Researcher: The target is the DUF4189 domain-containing protein from Amycolatopsis taiwanensis.

Target sequence: MAYSMSMDAVSASVRPRLESAEMAAINSCRSTGMNNPQYQGDCQGAVWVNNGYAAVAVHRQDNAVTAWGGGWGSSADRASQEAINRCENQGMGSCLIRENWEINPGPGAIGGSWGG

Starting nanobody, numbered sequentially: QVQLVESGGGLVQAGGSLRLSCAASGSISSIINMGWYRQAPGKQRELVATISSTGGPVYADSVKGRFTISRDNAKNTVYLQMNSLKPEDTAVYYCRHMILEDGDLIPYWGQGTQVTVSS

Modeller: Every structure and binding outcome here is a prediction from a modelled interface, not a measurement.

Researcher: Should the binder replacements R to N at position 96 and G to F at position 103, both in CDR3, be avoided?

Modeller: R96 forms a salt bridge with target E99, and the G103 backbone hydrogen-bonds to target V14 and R15. Yes, predicted binding drops sharply, and no reliable pose emerges. Lost charge pairing or added bulk could be responsible. The starting design remains the running best.

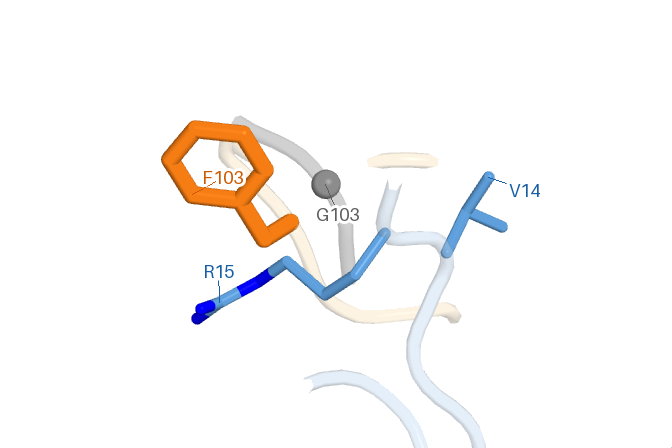
Binder G to F at position 103 beside target V14 and R15, with the old side chain gray, the new one orange and target residues blue. Each close-up shows one of several predicted models, with close polar atoms joined by dashes; the text goes by what most predictions agree on, which may be fewer bonds.

Researcher: Does M to V at position 34 undermine what the running best does well?

Modeller: M34, in CDR1, has no lasting contact with the target. Yes, predicted binding weakens, and the binder's placement becomes uncertain. Contacts don't explain this, though methionine may support the nanobody's own fold.

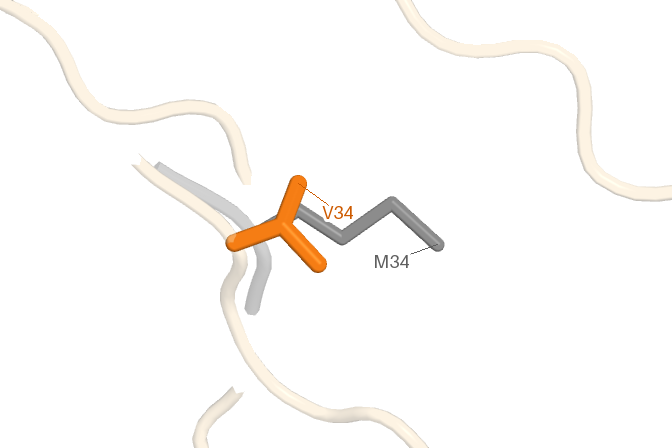
Binder M to V at position 34, with no target residue near enough to draw.

Researcher: How does V to L at position 58 compare with the running best?

Modeller: V58, in CDR2, rests against target A76. The variant probably outperforms the running best and takes its place. Leucine keeps A76 and also reaches target N100, suggesting that the longer side chain fills spare room. Elsewhere, binder L105 gains contact with target V14, while binder T54 loses its hydrogen bond to target Y53.

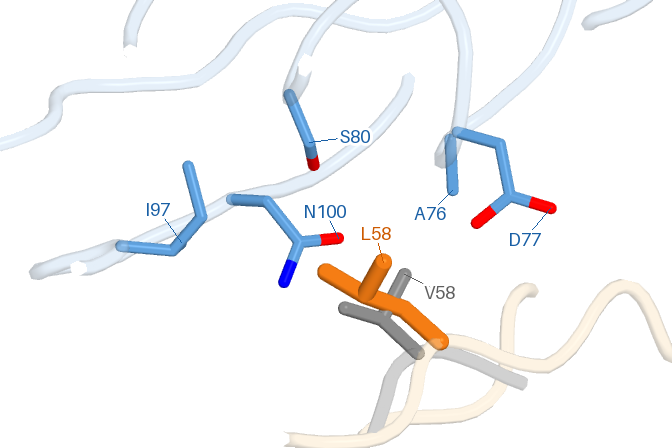
Binder V to L at position 58, with target A76, D77, S80, I97 and N100.

Researcher: Hypothetically, would V in place of I at position 32 make binding worse or better?

Modeller: I32, in CDR1, lies against target E102. Neither, by prediction. Valine makes the same contact, so the extra carbon seems unimportant. I32 stays.

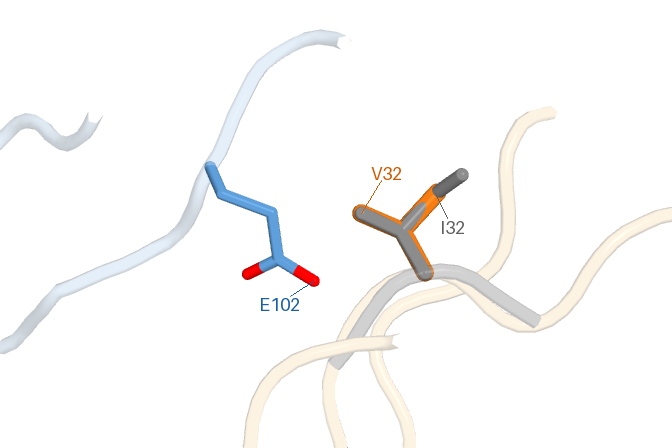
Binder I to V at position 32, beside target E102.

Researcher: Should T to L at position 54 with G to E at position 103 be avoided?

Modeller: T54, in CDR2, only grazes target Y53 and P105, while G103 bonds through its backbone to target V14 and R15. Not necessarily; the pair is predicted to be neutral. Leucine settles against P105, and glutamate keeps the backbone bonds while adding packing and a salt bridge with R15. These extra contacts bring no clear net gain, and neither replacement is kept.

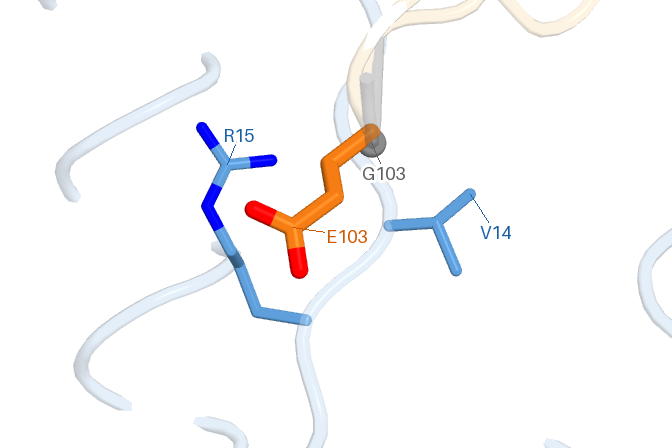
Binder G to E at position 103, with target V14 and R15.

Researcher: Does R to P at position 96 undermine the running best?

Modeller: R96 pairs with the negative charge of target E99. Yes, predicted binding suffers severely, leaving no dependable pose. Proline cannot form that salt bridge and may also distort the binder's backbone.

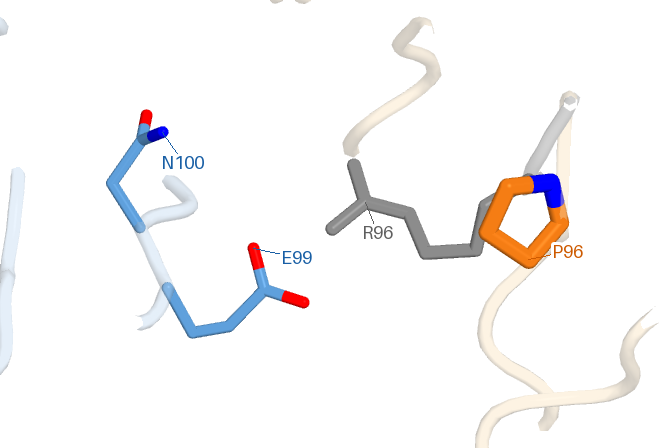
Binder R to P at position 96, laid onto the earlier design's pose, with target E99 and N100.

Researcher: Evaluate T to K at position 50 together with L to F at position 58.

Modeller: In CDR2, T50 touches and hydrogen-bonds to target N100, and L58 contacts target A76 and N100. The variant probably underperforms the running best by a wide margin. It cannot be placed with confidence. Two larger side chains may crowd N100, but their effects can't be separated.

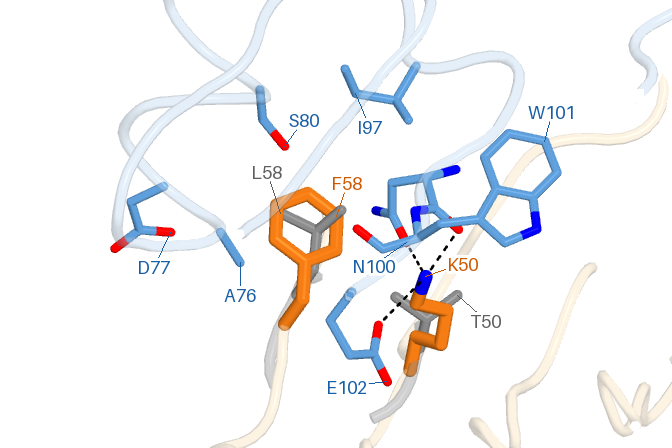
Binder T to K at position 50 and L to F at position 58, with target residues including A76 and N100.

Researcher: Would M to V at position 98 make binding worse or better?

Modeller: M98, in CDR3, leans on target E99. Better, by prediction, so this becomes the running best. Valine sits against target W101, and binder L47 gains contact with target I97. Binder N33 trades its hydrogen bond to target E102 for bonds to the backbone of target N100 and E102. Binder T50 loses its bond to N100, and binder L105 its contact with target V14. The compact side chain may let the binder settle better against this strand.

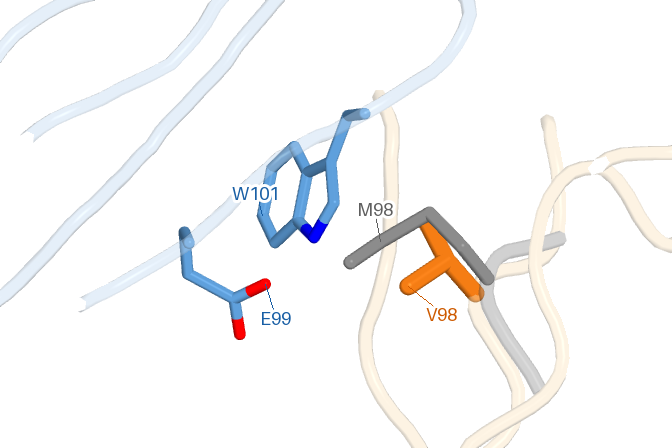
Binder M to V at position 98, with target E99 and W101.

Researcher: Should G to P at position 103 be avoided?

Modeller: G103 holds target V14 and R15 through backbone hydrogen bonds. Yes, predicted binding drops steeply. Proline keeps the V14 bond and touches R15, but no longer hydrogen-bonds to it. Binder D104 loses its salt bridge with R15, binder N33 its bond to target N100, and binder L47 its contact with target I97. The rigid ring probably bends the loop unfavorably.

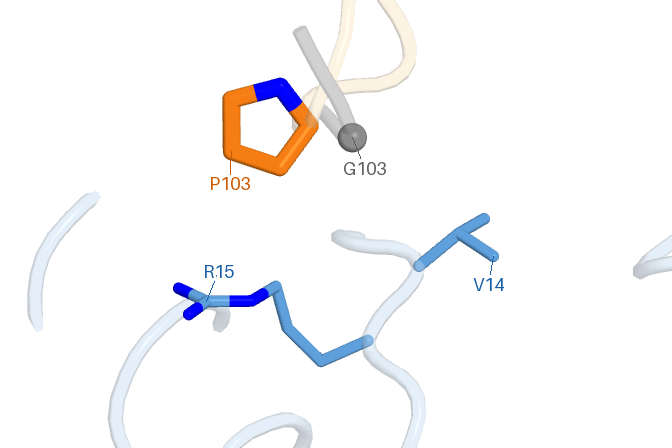
Binder G to P at position 103, with target V14 and R15.

Researcher: Does I to L at position 32 undermine the running best?

Modeller: I32 touches target E102. No, it keeps pace in the prediction. Leucine preserves that contact, and other shifts may cancel out: binder N33, for example, gains a backbone bond to E102 but loses its bond to target N100. I32 stays.

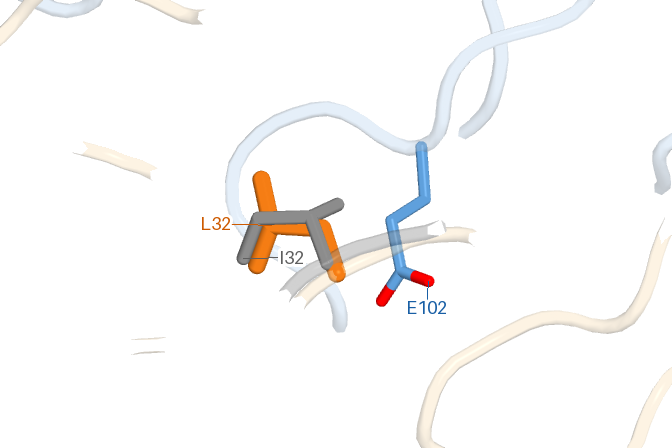
Binder I to L at position 32, beside target E102.

Researcher: How does S to G at position 52, with L to W at position 105, affect the binder?

Modeller: S52, in CDR2, hydrogen-bonds to target Y53 and touches it and E102. L105, in CDR3, shares a backbone bond with target A12 and rests on A12 and W101. The variant probably falls far short of the running best. Glycine only brushes E102. Tryptophan keeps leucine's contacts and adds target S13, V14, I103 and a bond to the E102 backbone, but the pose shifts and binder N33 loses its bond to target N100. The bulky ring may displace the binder, or losing serine may loosen it.

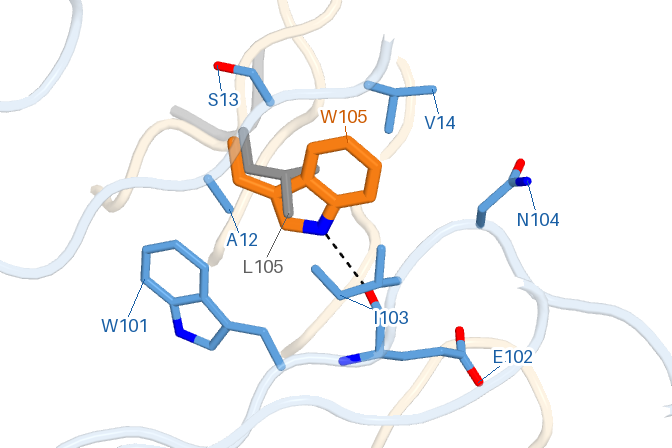
Binder L to W at position 105, with target residues including A12, V14, W101 and I103.

Researcher: Hypothetically, would G to D at position 56 plus I to V at position 99 be worse or better?

Modeller: Neither G56 in CDR2 nor I99 in CDR3 consistently touches the target. Predicted binding is better, and both replacements join the running best. Aspartate lies against target Y53 and hydrogen-bonds to it and to the backbone of target A76, while binder L58 gains target S80. V99 still makes no steady contact. Aspartate is the likelier contributor, but no variant isolates it.

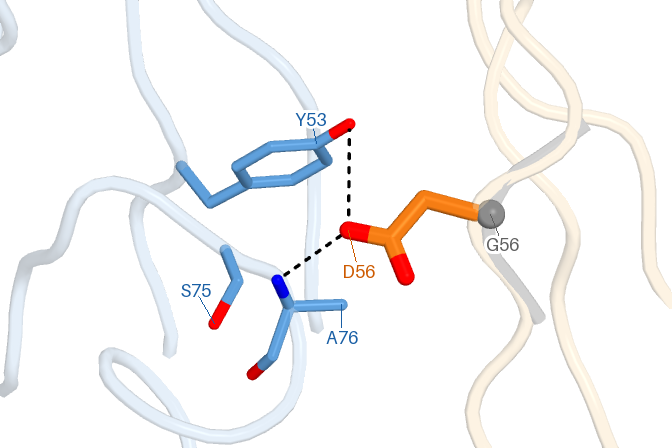
Binder G to D at position 56, with target Y53, S75 and A76.

Researcher: Should S to I at position 53 be avoided?

Modeller: Binder S53, in CDR2, hydrogen-bonds to target E102 through both backbone and side chain. Yes, predicted binding drops. Isoleucine keeps the backbone bond and touches E102, but has no hydroxyl to offer the carboxylate, which is the likely cost. Binder N33 also loses both bonds to the target backbone. New bonds from N33 to E102 and from binder T54 to target Y53 apparently don't compensate.

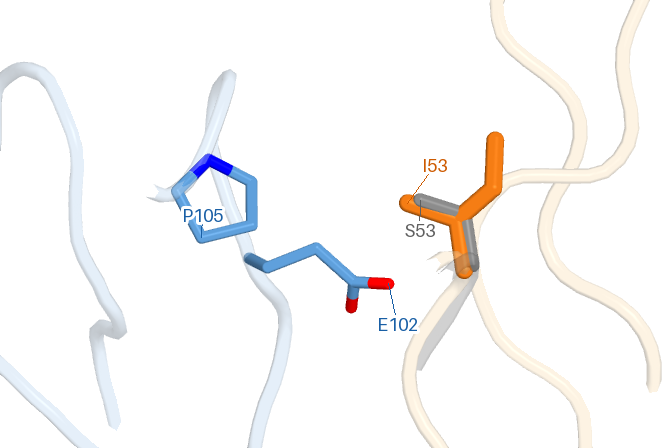
Binder S to I at position 53, with target E102 and P105.

Researcher: Does R to G at position 96 undermine what the running best does well?

Modeller: R96 supplies the salt bridge to target E99. Yes, binding is expected to be far weaker, and no trustworthy pose appears. Glycine leaves nothing to pair with that charge, which probably removes an anchor.

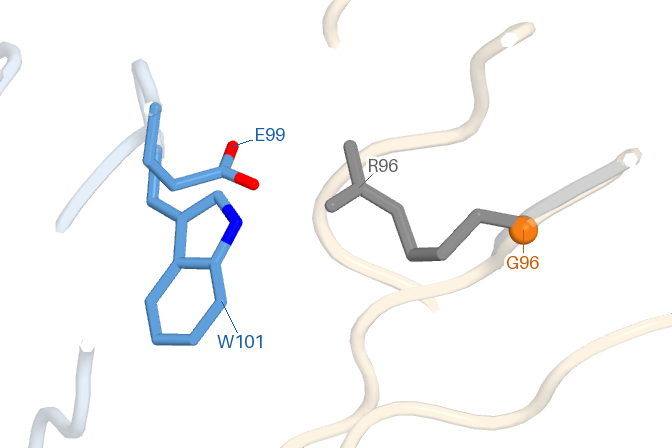
Binder R to G at position 96, laid onto the earlier design's pose, with target E99 and W101.

Researcher: Evaluate R to Q at position 96 against the running best.

Modeller: This replaces the same partner of target E99. The variant probably underperforms, though less severely than with glycine. Glutamine hydrogen-bonds to E99, and the binder gains a few contacts elsewhere, including P107 against target W101. A neutral hydrogen bond seems only a partial substitute for the charge pair, so R96 stays.

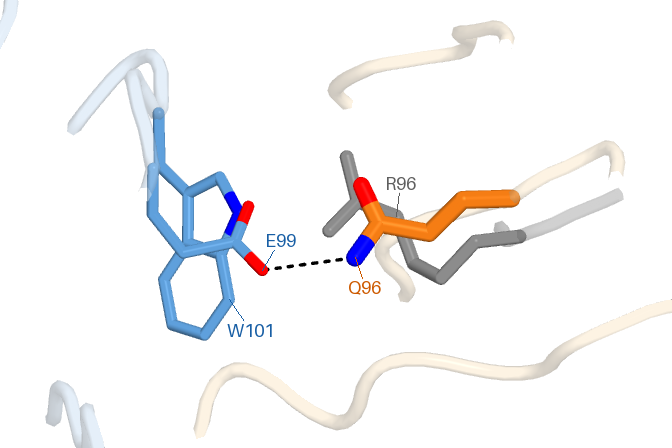
Binder R to Q at position 96, with target E99 and W101.

Researcher: Would I to K at position 32 make binding worse or better?

Modeller: I32 still rests on target E102. Better, by prediction, and this becomes the running best. Lysine keeps the contact, and the backbone of binder N33 gains a hydrogen bond to E102. That bond also appears with leucine without a net benefit, so positive charge near the glutamate is a plausible explanation, although no salt bridge is modelled.

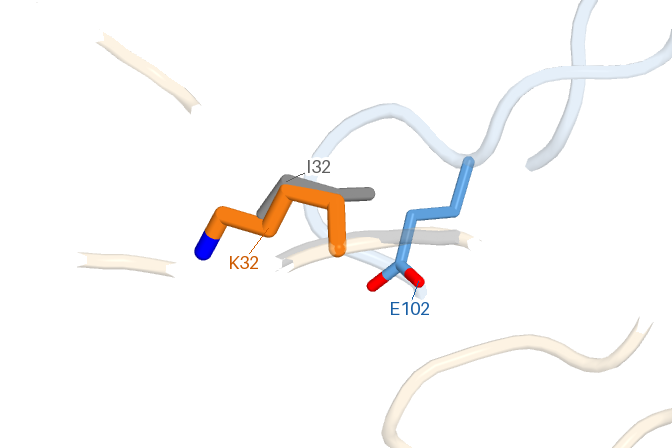
Binder I to K at position 32, beside target E102.

Researcher: Should K to N at position 32 be avoided?

Modeller: K32 lies along target E102. Yes, predicted binding falls. Asparagine touches E102 and hydrogen-bonds to its backbone, but binder N33 loses its own backbone bond to that residue. The shorter, neutral side chain probably gives up favorable electrostatics.

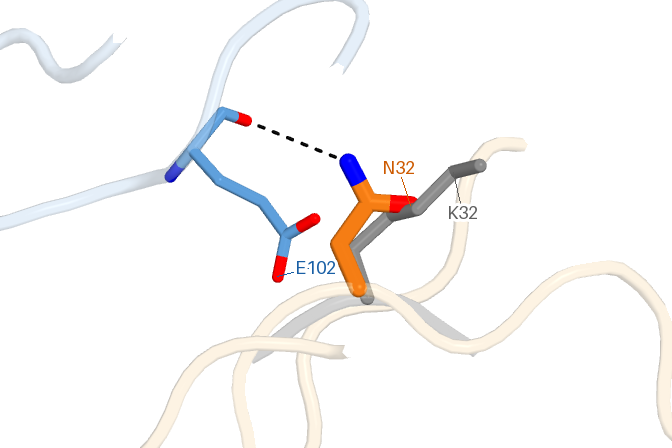
Binder K to N at position 32, beside target E102.

Researcher: Does N to D at position 33, with T to V at position 54, undermine the running best?

Modeller: N33, in CDR1, bonds to the backbone of target N100 and E102 and touches W101 and E102. T54 only skims target Y53 and P105. Yes, the predicted loss is large, with no reliable pose. Aspartate lacks asparagine's hydrogen-bond donor and brings negative charge near E102, making it the likelier cause, though valine may contribute.

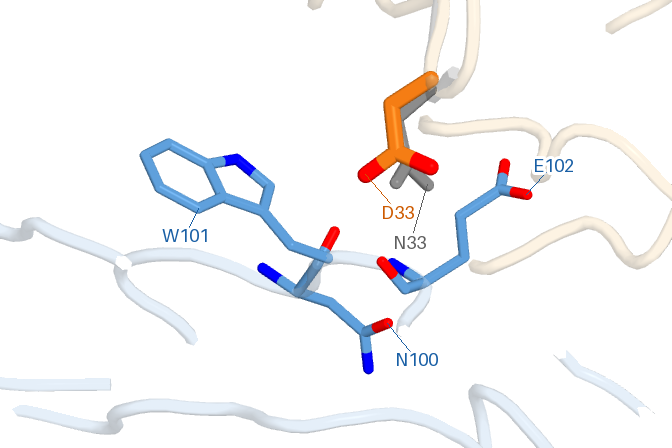
Binder N to D at position 33, laid onto the earlier design's pose, with target N100, W101 and E102.

Researcher: How does N to W at position 33, with G to S at position 103, compare with the running best?

Modeller: N33 grips the target strand from N100 to E102, and the G103 backbone bonds to target V14 and R15. The variant probably underperforms by a long way, and its placement is uncertain. Tryptophan may be too large and unable to reproduce asparagine's bonds, but serine's share is unknown.

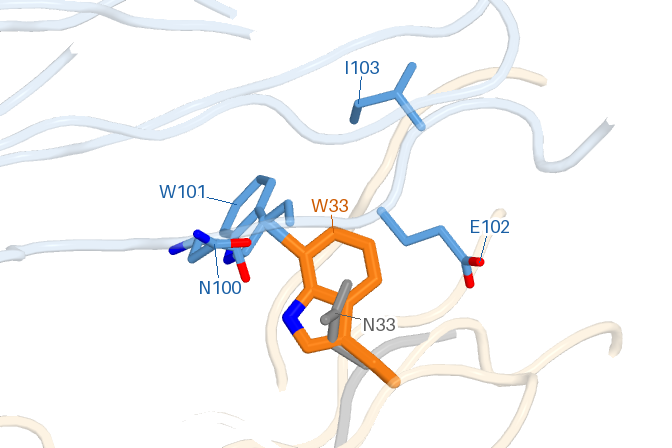
Binder N to W at position 33, with target N100, W101, E102 and I103.

Researcher: Which design is best overall?

Modeller: The one carrying I to K at position 32, G to D at position 56, V to L at position 58, M to V at position 98 and I to V at position 99. It is predicted to bind far better than the start, with a confidently modelled interface.

Its sequence: QVQLVESGGGLVQAGGSLRLSCAASGSISSIKNMGWYRQAPGKQRELVATISSTGDPLYADSVKGRFTISRDNAKNTVYLQMNSLKPEDTAVYYCRHVVLEDGDLIPYWGQGTQVTVSS

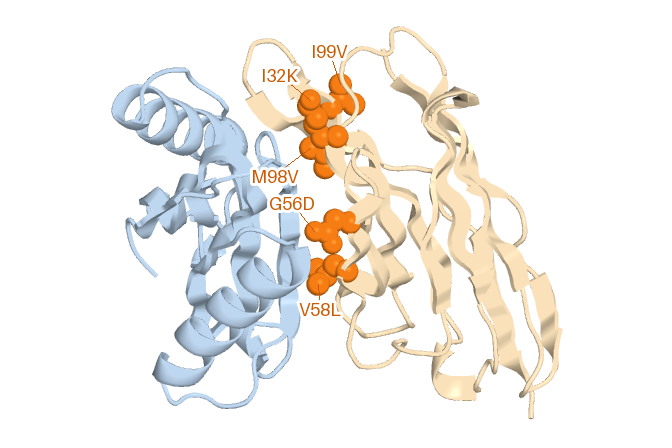
The whole final complex, with the target pale blue, the binder pale orange and side chains that differ from the start as orange spheres.

Researcher: What does this target want from a binder?

Modeller: Along the target strand from E99 to E102, the predictions favor positive charges and hydrogen-bond donors: arginine at binder position 96 for E99, lysine at 32 and serine at 53 for E102, and probably asparagine at 33 for the backbone. They favor moderately sized hydrophobic side chains nearby, with valine at 98 on target W101 and leucine at 58 against target A76 and N100. Aspartate at 56 appears to suit target Y53, although it is seen only alongside valine at 99.

Binder G103, D104 and L105 hold a second stretch, target A12 to R15, through backbone bonds and a salt bridge. The predictions argue against proline at 103, valine at 34, isoleucine at 53, asparagine in place of K32, and giving up R96. Large aromatics at 33, 58, 103 or 105 also look risky, though each appears only with a second replacement.